# Fitting a nanobody to a beta/gamma crystallin

A tryptophan on a short helix, next to several beta strands, marks this site on the beta/gamma crystallin of Simplicispira metamorpha. Nothing here has been assayed: the structures and all effects on binding are model predictions.

Target: MLGASAICLGFVSTISNAQTANPGTCEIYRDFDYKGASGNVVGNQQKGDAVIFTDQANAPADLVGFLSNKVGYRVFYDKSWNNSISSVKVAAGCTVELHGSLKMQQGSVMPFKSYTSDTPRFNAADNDKAQMVICRCK

Starting nanobody: QVQLVESGGGLVQPRGSLRLSCAASGFSISTYLMSWYRQAPGKEREMVSTISDDGGFTNYSDSVKGRFTISRDNAKNTVYLHMNSLKPEDTAVYYCNADKEGYDPWGQGTQVTVSS

A model of the two together, with the target as the first chain:
């Protein structure tokens, strides 16, 4: 474990930007430290952004319709992931966006958090909050 | 006639490998979420792995992640479960399931036995 050789504030070090997910993928995990059930999402640029609705019952119909019909998006539904994501692995060139509000704002949706690298432990503000996840890889 | 038929089960040594197949007939799997479940004697049926219709989203239970890989070949109308590093606790009947909007046929199952 190459850890906190740099600083005690937050677990960020110059080598903690690990990228261990398979190329072109985002991986979501039920528990901290990549434990619990796993979900694996392909977000490669030729197939478009991957969107997982985890709280379909509360998703506004206009948002669901917008994303389902948008060129460059692929939509999946899995309520088992609702409010239950605690860690992620993110391939190089990928971003995982976490969304808690499913309301469009200014003609778009805005994440409450984005990750570009492996994150073994969400902080309390982000933990178990996602209701929609977007995996975007360039 | 809609049918899912699992195959590839058998007796295997610990740390061994097996590949299960689930062949569908009477319908196309290309628009279905496909899943593997398993049931050991005296236990409830549990999810092992799922794969979305285009293969772009896969799930694994904690007990199998890192050891099992689900895949699909829509052209052959078949779903696979590649099982590696098998343990005695993987002993179960493995079932294939297809799900689309409340229509979710099940296969009859294939027995996997990992010797202790």

Numbering runs sequentially along each chain, without an antibody scheme. Each mutant is built on, and compared with, the best design so far, the incumbent.

## CDR2 along the target's strands

The first mutant combines G56L and F57Y. Binder Gly56 makes a backbone hydrogen bond with target Val42, while Phe57 rests against target Gly39, Val41, Ile52, Phe76 and Asp78. Bottom line on the pair: much poorer predicted binding. The pose shifts, and Tyr57 bonds to target Asp78 and Trp81 as binder Asn59 loses its bond to that tryptophan. The hydroxyl may be competing for an existing partner.

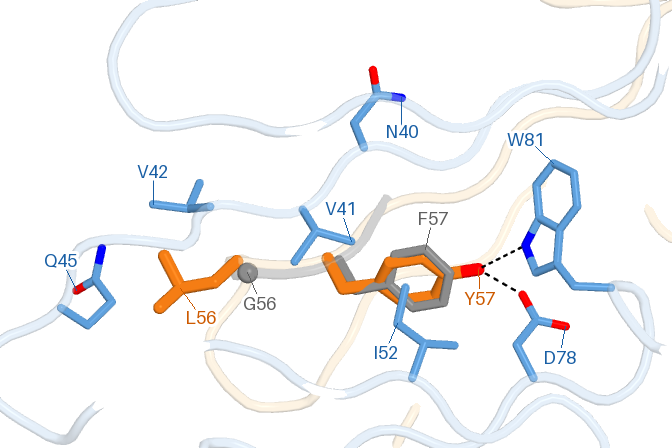
F57Y and G56L near target Val42, Asp78 and Trp81, with old side chains gray, new ones orange and target residues blue. The close-ups each come from a single predicted structure, whose polar contacts are dashed; a bond that most other predictions lack is treated as absent in the text.

S52E and F57E put acids at two positions that touch target Phe76. The model suggests that this leaves affinity far lower than before. No reliable pose emerges, but burying a charge among hydrophobic residues is probably costly.

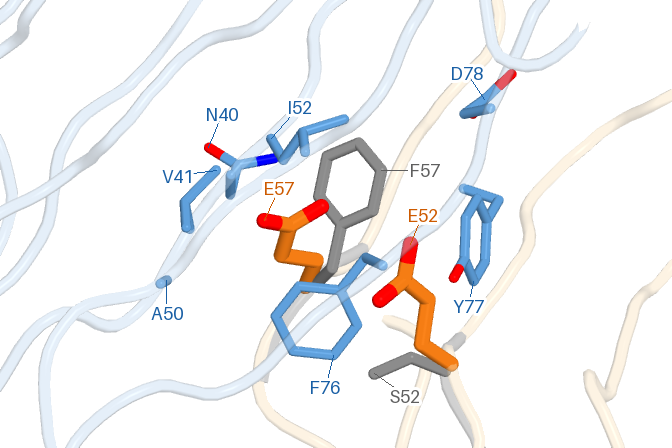
S52E and F57E overlaid on the earlier pose, near target Val41, Phe76 and Asp78.

G56V and N59M replace that same glycine and the asparagine that bonds to target Asp78 and Trp81. With these changes, the binder is expected to bind much less readily. Its placement is uncertain, though methionine cannot reproduce the amide's hydrogen bonds.

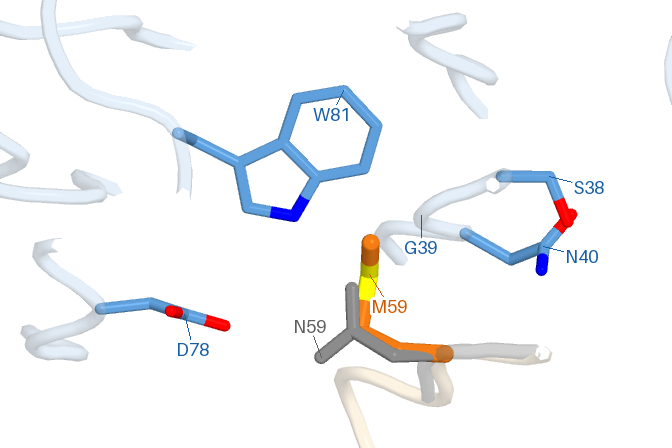
N59M overlaid on the earlier pose, near target Asp78 and Trp81.

D54P and N59T alter the asparagine again, plus an aspartate that touches target Phe76 and forms a salt bridge with target Arg74. Bottom line: improved predicted binding, and both changes carry forward. Pro54 keeps the phenylalanine contact, and Thr59 both bonds to and leans on target Trp81. Backbone bonds to target Asn40 and Val42 disappear, but binder Leu33 and Thr50 reach target Asp78, and binder Asp99 pairs with target Lys79. The gain plausibly comes from this shift of grip toward the helix.

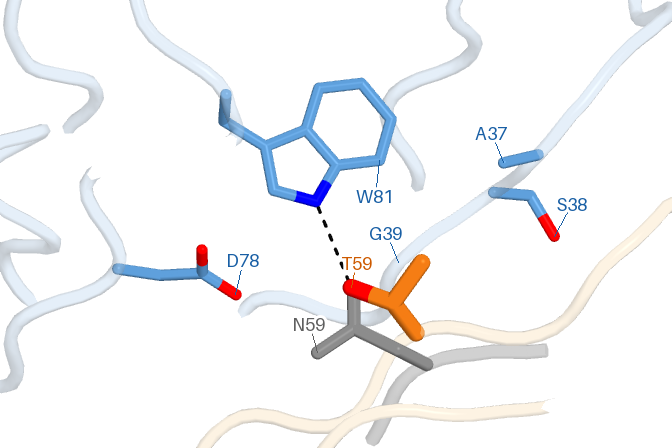
N59T beside target Ser38, Asp78 and Trp81.

Next come F57M and T59F. Binder Phe57 now nestles among target Ile28, Val41, Val51 and their neighbours, sharing Trp81 with binder Thr59. The model puts affinity far below the incumbent's. It offers no dependable pose; a ring at position 59 apparently cannot make up for the one removed at 57.

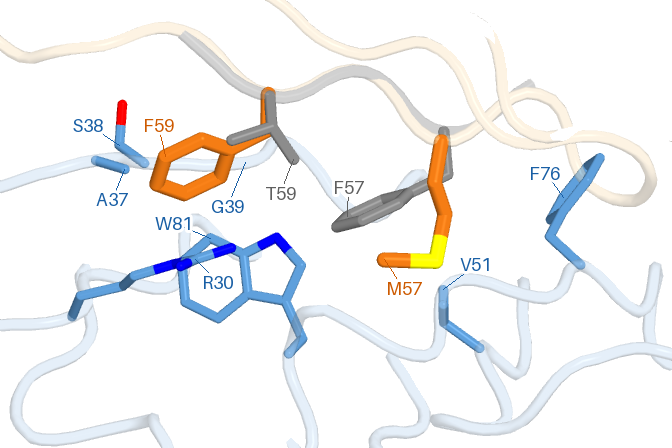
F57M and T59F overlaid on the earlier pose, near target Val51 and Trp81.

## Around target Phe76, Tyr77 and Lys79

D53T and D99L remove two binder acids, one grazing target Gln56 and Tyr77, the other salt-bridged to target Lys79. The binder is now predicted to bind more readily, and this becomes the incumbent. Thr53 makes a backbone hydrogen bond with target Tyr77, and Leu99 lies against the lysine. The new bond and packing may outweigh the lost bridge, although neither change is tested alone.

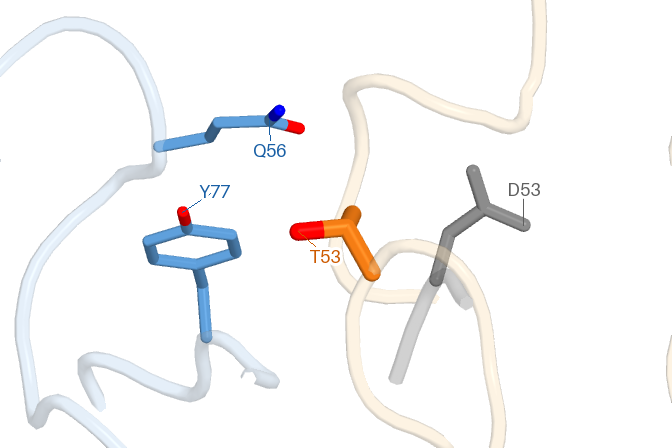
D53T beside target Gln56 and Tyr77.

S52I and G56L enlarge two small residues that only brush target Phe76. Bottom line on these changes: far poorer computed binding. Crowding is a reasonable guess, with no trustworthy pose to confirm it.

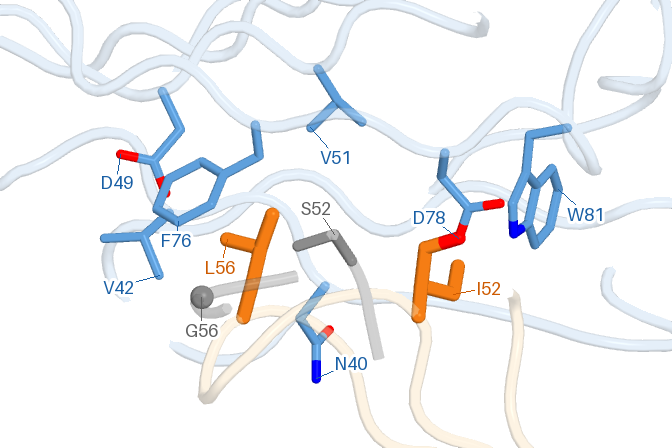
S52I and G56L near target Val42, Phe76 and Asp78.

P54D and T59N restore the starting residues at positions touching target Phe76 and Trp81. The model suggests that affinity ends up much lower. The pose shifts, recovering the backbone bonds to target Asn40 and Val42 but losing the one to Tyr77. The proline and threonine together seem to select how the loop sits.

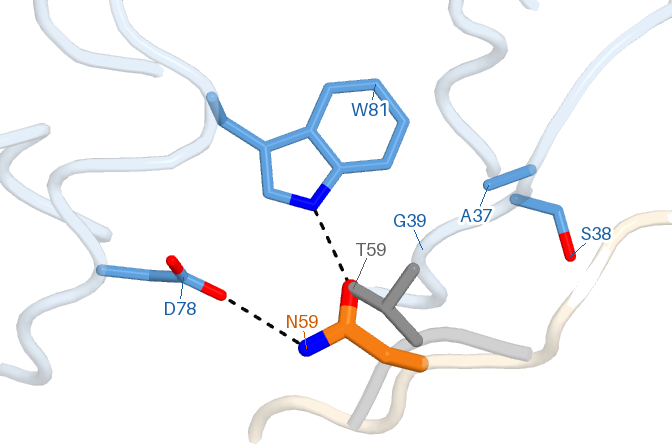
T59N beside target Asp78 and Trp81.

S52M and P54D replace a serine skimming target Phe76 through Asp78 and the proline resting on Phe76. This mutant is expected to bind far less readily. Both new residues touch the phenylalanine, and Asp54 reaches target Arg74, but bonds to target Tyr77 and Trp81 vanish. That is apparently a poor trade.

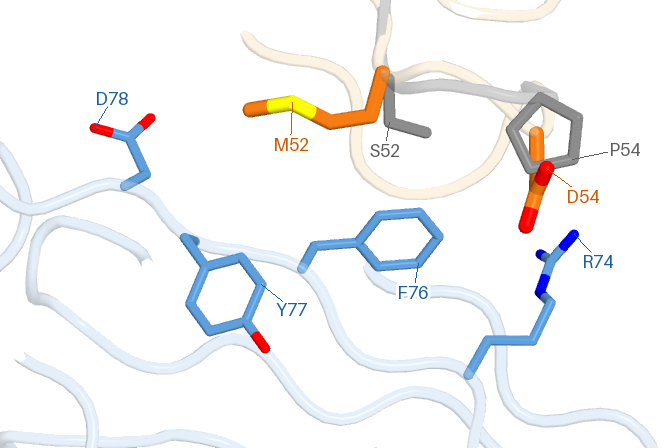
S52M and P54D near target Arg74 and Phe76, with the old binder overlaid on the new pose.

F57S and E101D shorten the enclosed phenylalanine and a CDR3 glutamate that bonds to target Asp55 and Asn58. Bottom line: much poorer predicted binding. The model settles on no clear pose. Emptying the hydrophobic pocket is the likely cost, though E101D may contribute.

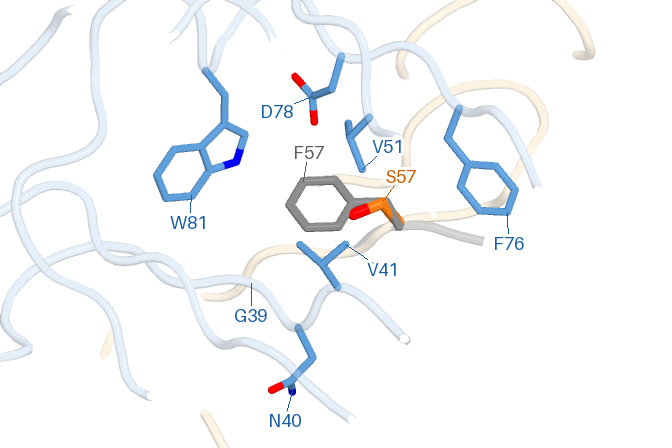
F57S overlaid on the earlier pose, near target Val41, Val51 and Trp81.

## CDR1 and CDR2 around target Asp78

L33W and G55Q add bulk where leucine meets target Asp78 and glycine grazes target Phe76. Modelled affinity is left far lower than before. In a shifted pose, Trp33 hardly reaches target Tyr77, Gln55 gains a backbone bond with target Arg74, and bonds to target Tyr77, Trp81 and Ser38 break. The larger residues may prevent close seating.

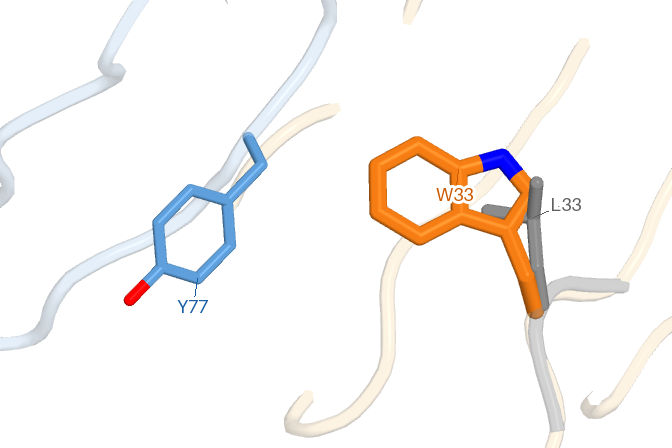
L33W near target Tyr77, with the old binder overlaid on the new pose.

L33F and P54D change the residues lying against target Asp78 and Phe76. With both in place, the binder is predicted to bind much less readily. The pose moves again: Phe33 makes only glancing contact, Asp54 touches target Arg74 and Phe76, and the bonds to target Tyr77 and Trp81 go. Either change could be responsible.

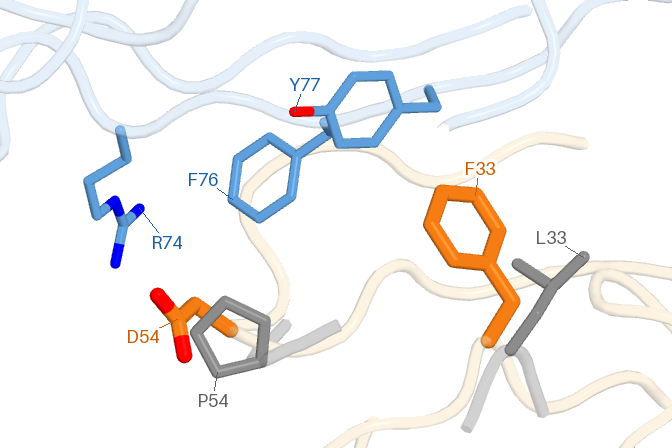
L33F and P54D near target Arg74, Phe76 and Tyr77, with the old binder overlaid on the new pose.

L33A and G55S revisit the leucine on target Asp78 and the glycine near target Phe76. Bottom line: improved predicted binding, and a new incumbent. Ala33 keeps the aspartate contact, while Ser55 remains peripheral. Binder Thr31, Tyr32 and Thr59 gain contacts with target Gln56, Asp55 and Ser38, respectively, although binder Phe57 leaves target Phe76 and Asp78. A smaller residue at 33 may let CDR1 approach more closely.

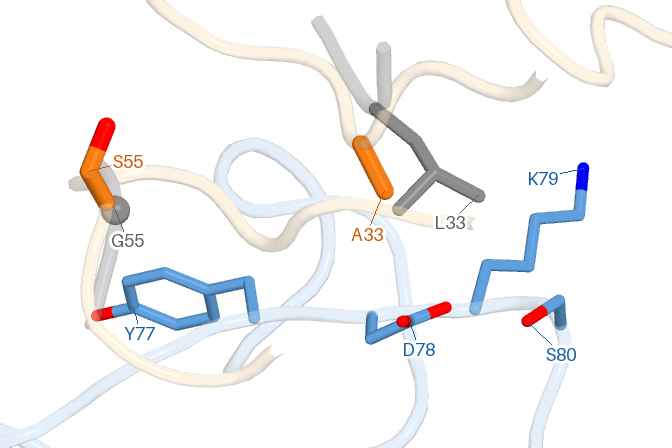
L33A and G55S with target Tyr77, Asp78 and Lys79.

T50V and S52I remove two hydroxyls: the threonine bonds to target Asp78, and the serine sits lightly beside it. The model suggests a steep fall in affinity. No convincing pose results, but surrounding a carboxylate with hydrocarbon is probably unfavorable.

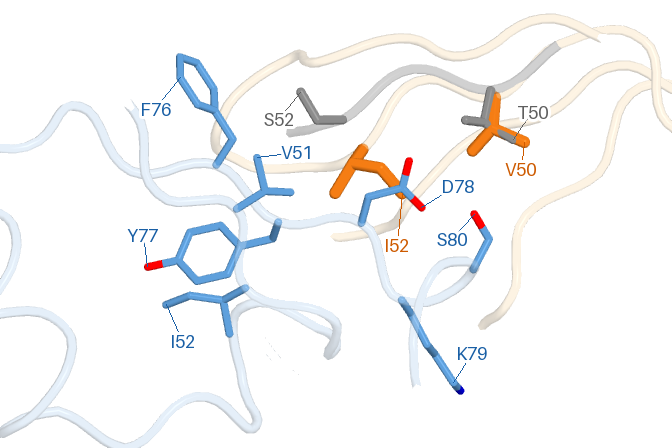
T50V and S52I overlaid on the earlier pose, near target Phe76 and Asp78.

S52D and F57Y alter that serine and the ring lodged among target Ile28, Val41, Val51 and Trp81. The binder is now expected to bind far less readily. The geometry is unresolved; the acid might repel target Asp78, and the pocket may not accommodate a hydroxyl.

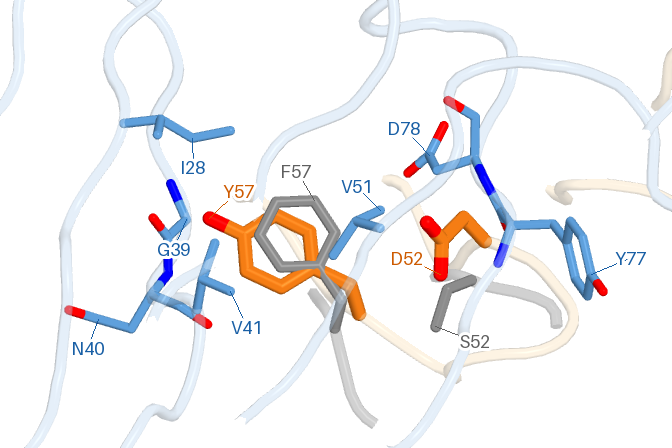
S52D and F57Y overlaid on the earlier pose, near target Ile28, Val51 and Asp78.

A33N and G56V replace the alanine touching target Asp78 and a glycine skirting target Phe76. Bottom line: much poorer computed binding. The pose shifts, with Val56 contacting target Val42 and Phe76 and the backbone bonds to target Asn40 and Val42 returning. Asn33 only grazes target Tyr77, and binder Thr31, Tyr32 and Thr50 lose contacts, suggesting that added bulk unseats this side.

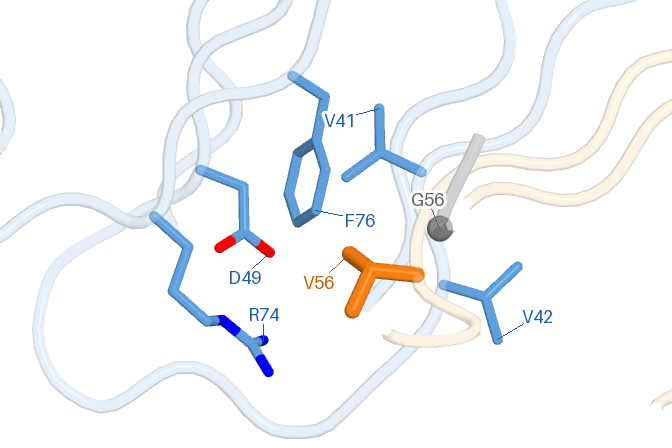
G56V near target Val42 and Phe76.

## The interface as a whole

The best design carries L33A, D53T, D54P, G55S, N59T and D99L. It has a confidently modelled interface and is predicted to bind far better than the start.

Final nanobody: QVQLVESGGGLVQPRGSLRLSCAASGFSISTYAMSWYRQAPGKEREMVSTISTPSGFTTYSDSVKGRFTISRDNAKNTVYLHMNSLKPEDTAVYYCNALKEGYDPWGQGTQVTVSS

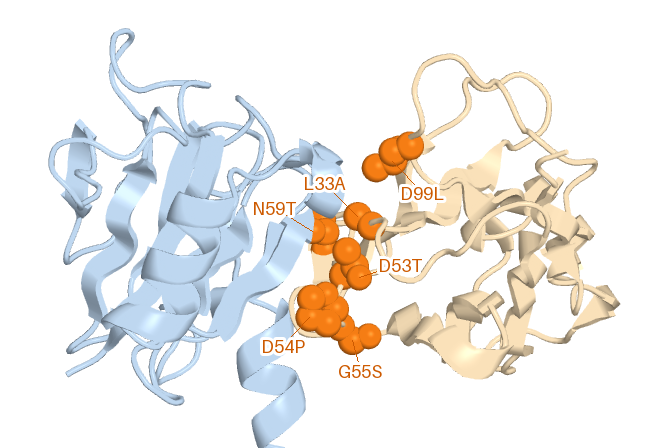
The final complex, with the target pale blue, the binder pale orange and side chains that differ from the start as orange spheres.

The predictions favor a phenylalanine at binder position 57, set among target Ile28, Val41, Val51 and Trp81. Around it, they favor threonines at 59 and 50 bonding to target Trp81 and Asp78, proline at 54 against target Phe76, and threonine at 53 pairing its backbone with target Tyr77. A small residue at 33 suits the approach to target Asp78, and leucine at 99 ends up against target Ser80. Framework residues Tyr60, Asp62 and Lys65, never varied, hold target Gly36 and Ser38.

They disfavor replacing binder Phe57, enlarging Ser52 or Gly56, putting an aromatic at 33, or restoring aspartate at 54. Poses that regain the backbone bond to target Asn40 at the expense of contacts around Tyr77 and Asp78 consistently fare worse. Because every mutant carries two changes, these single-position preferences remain inferences.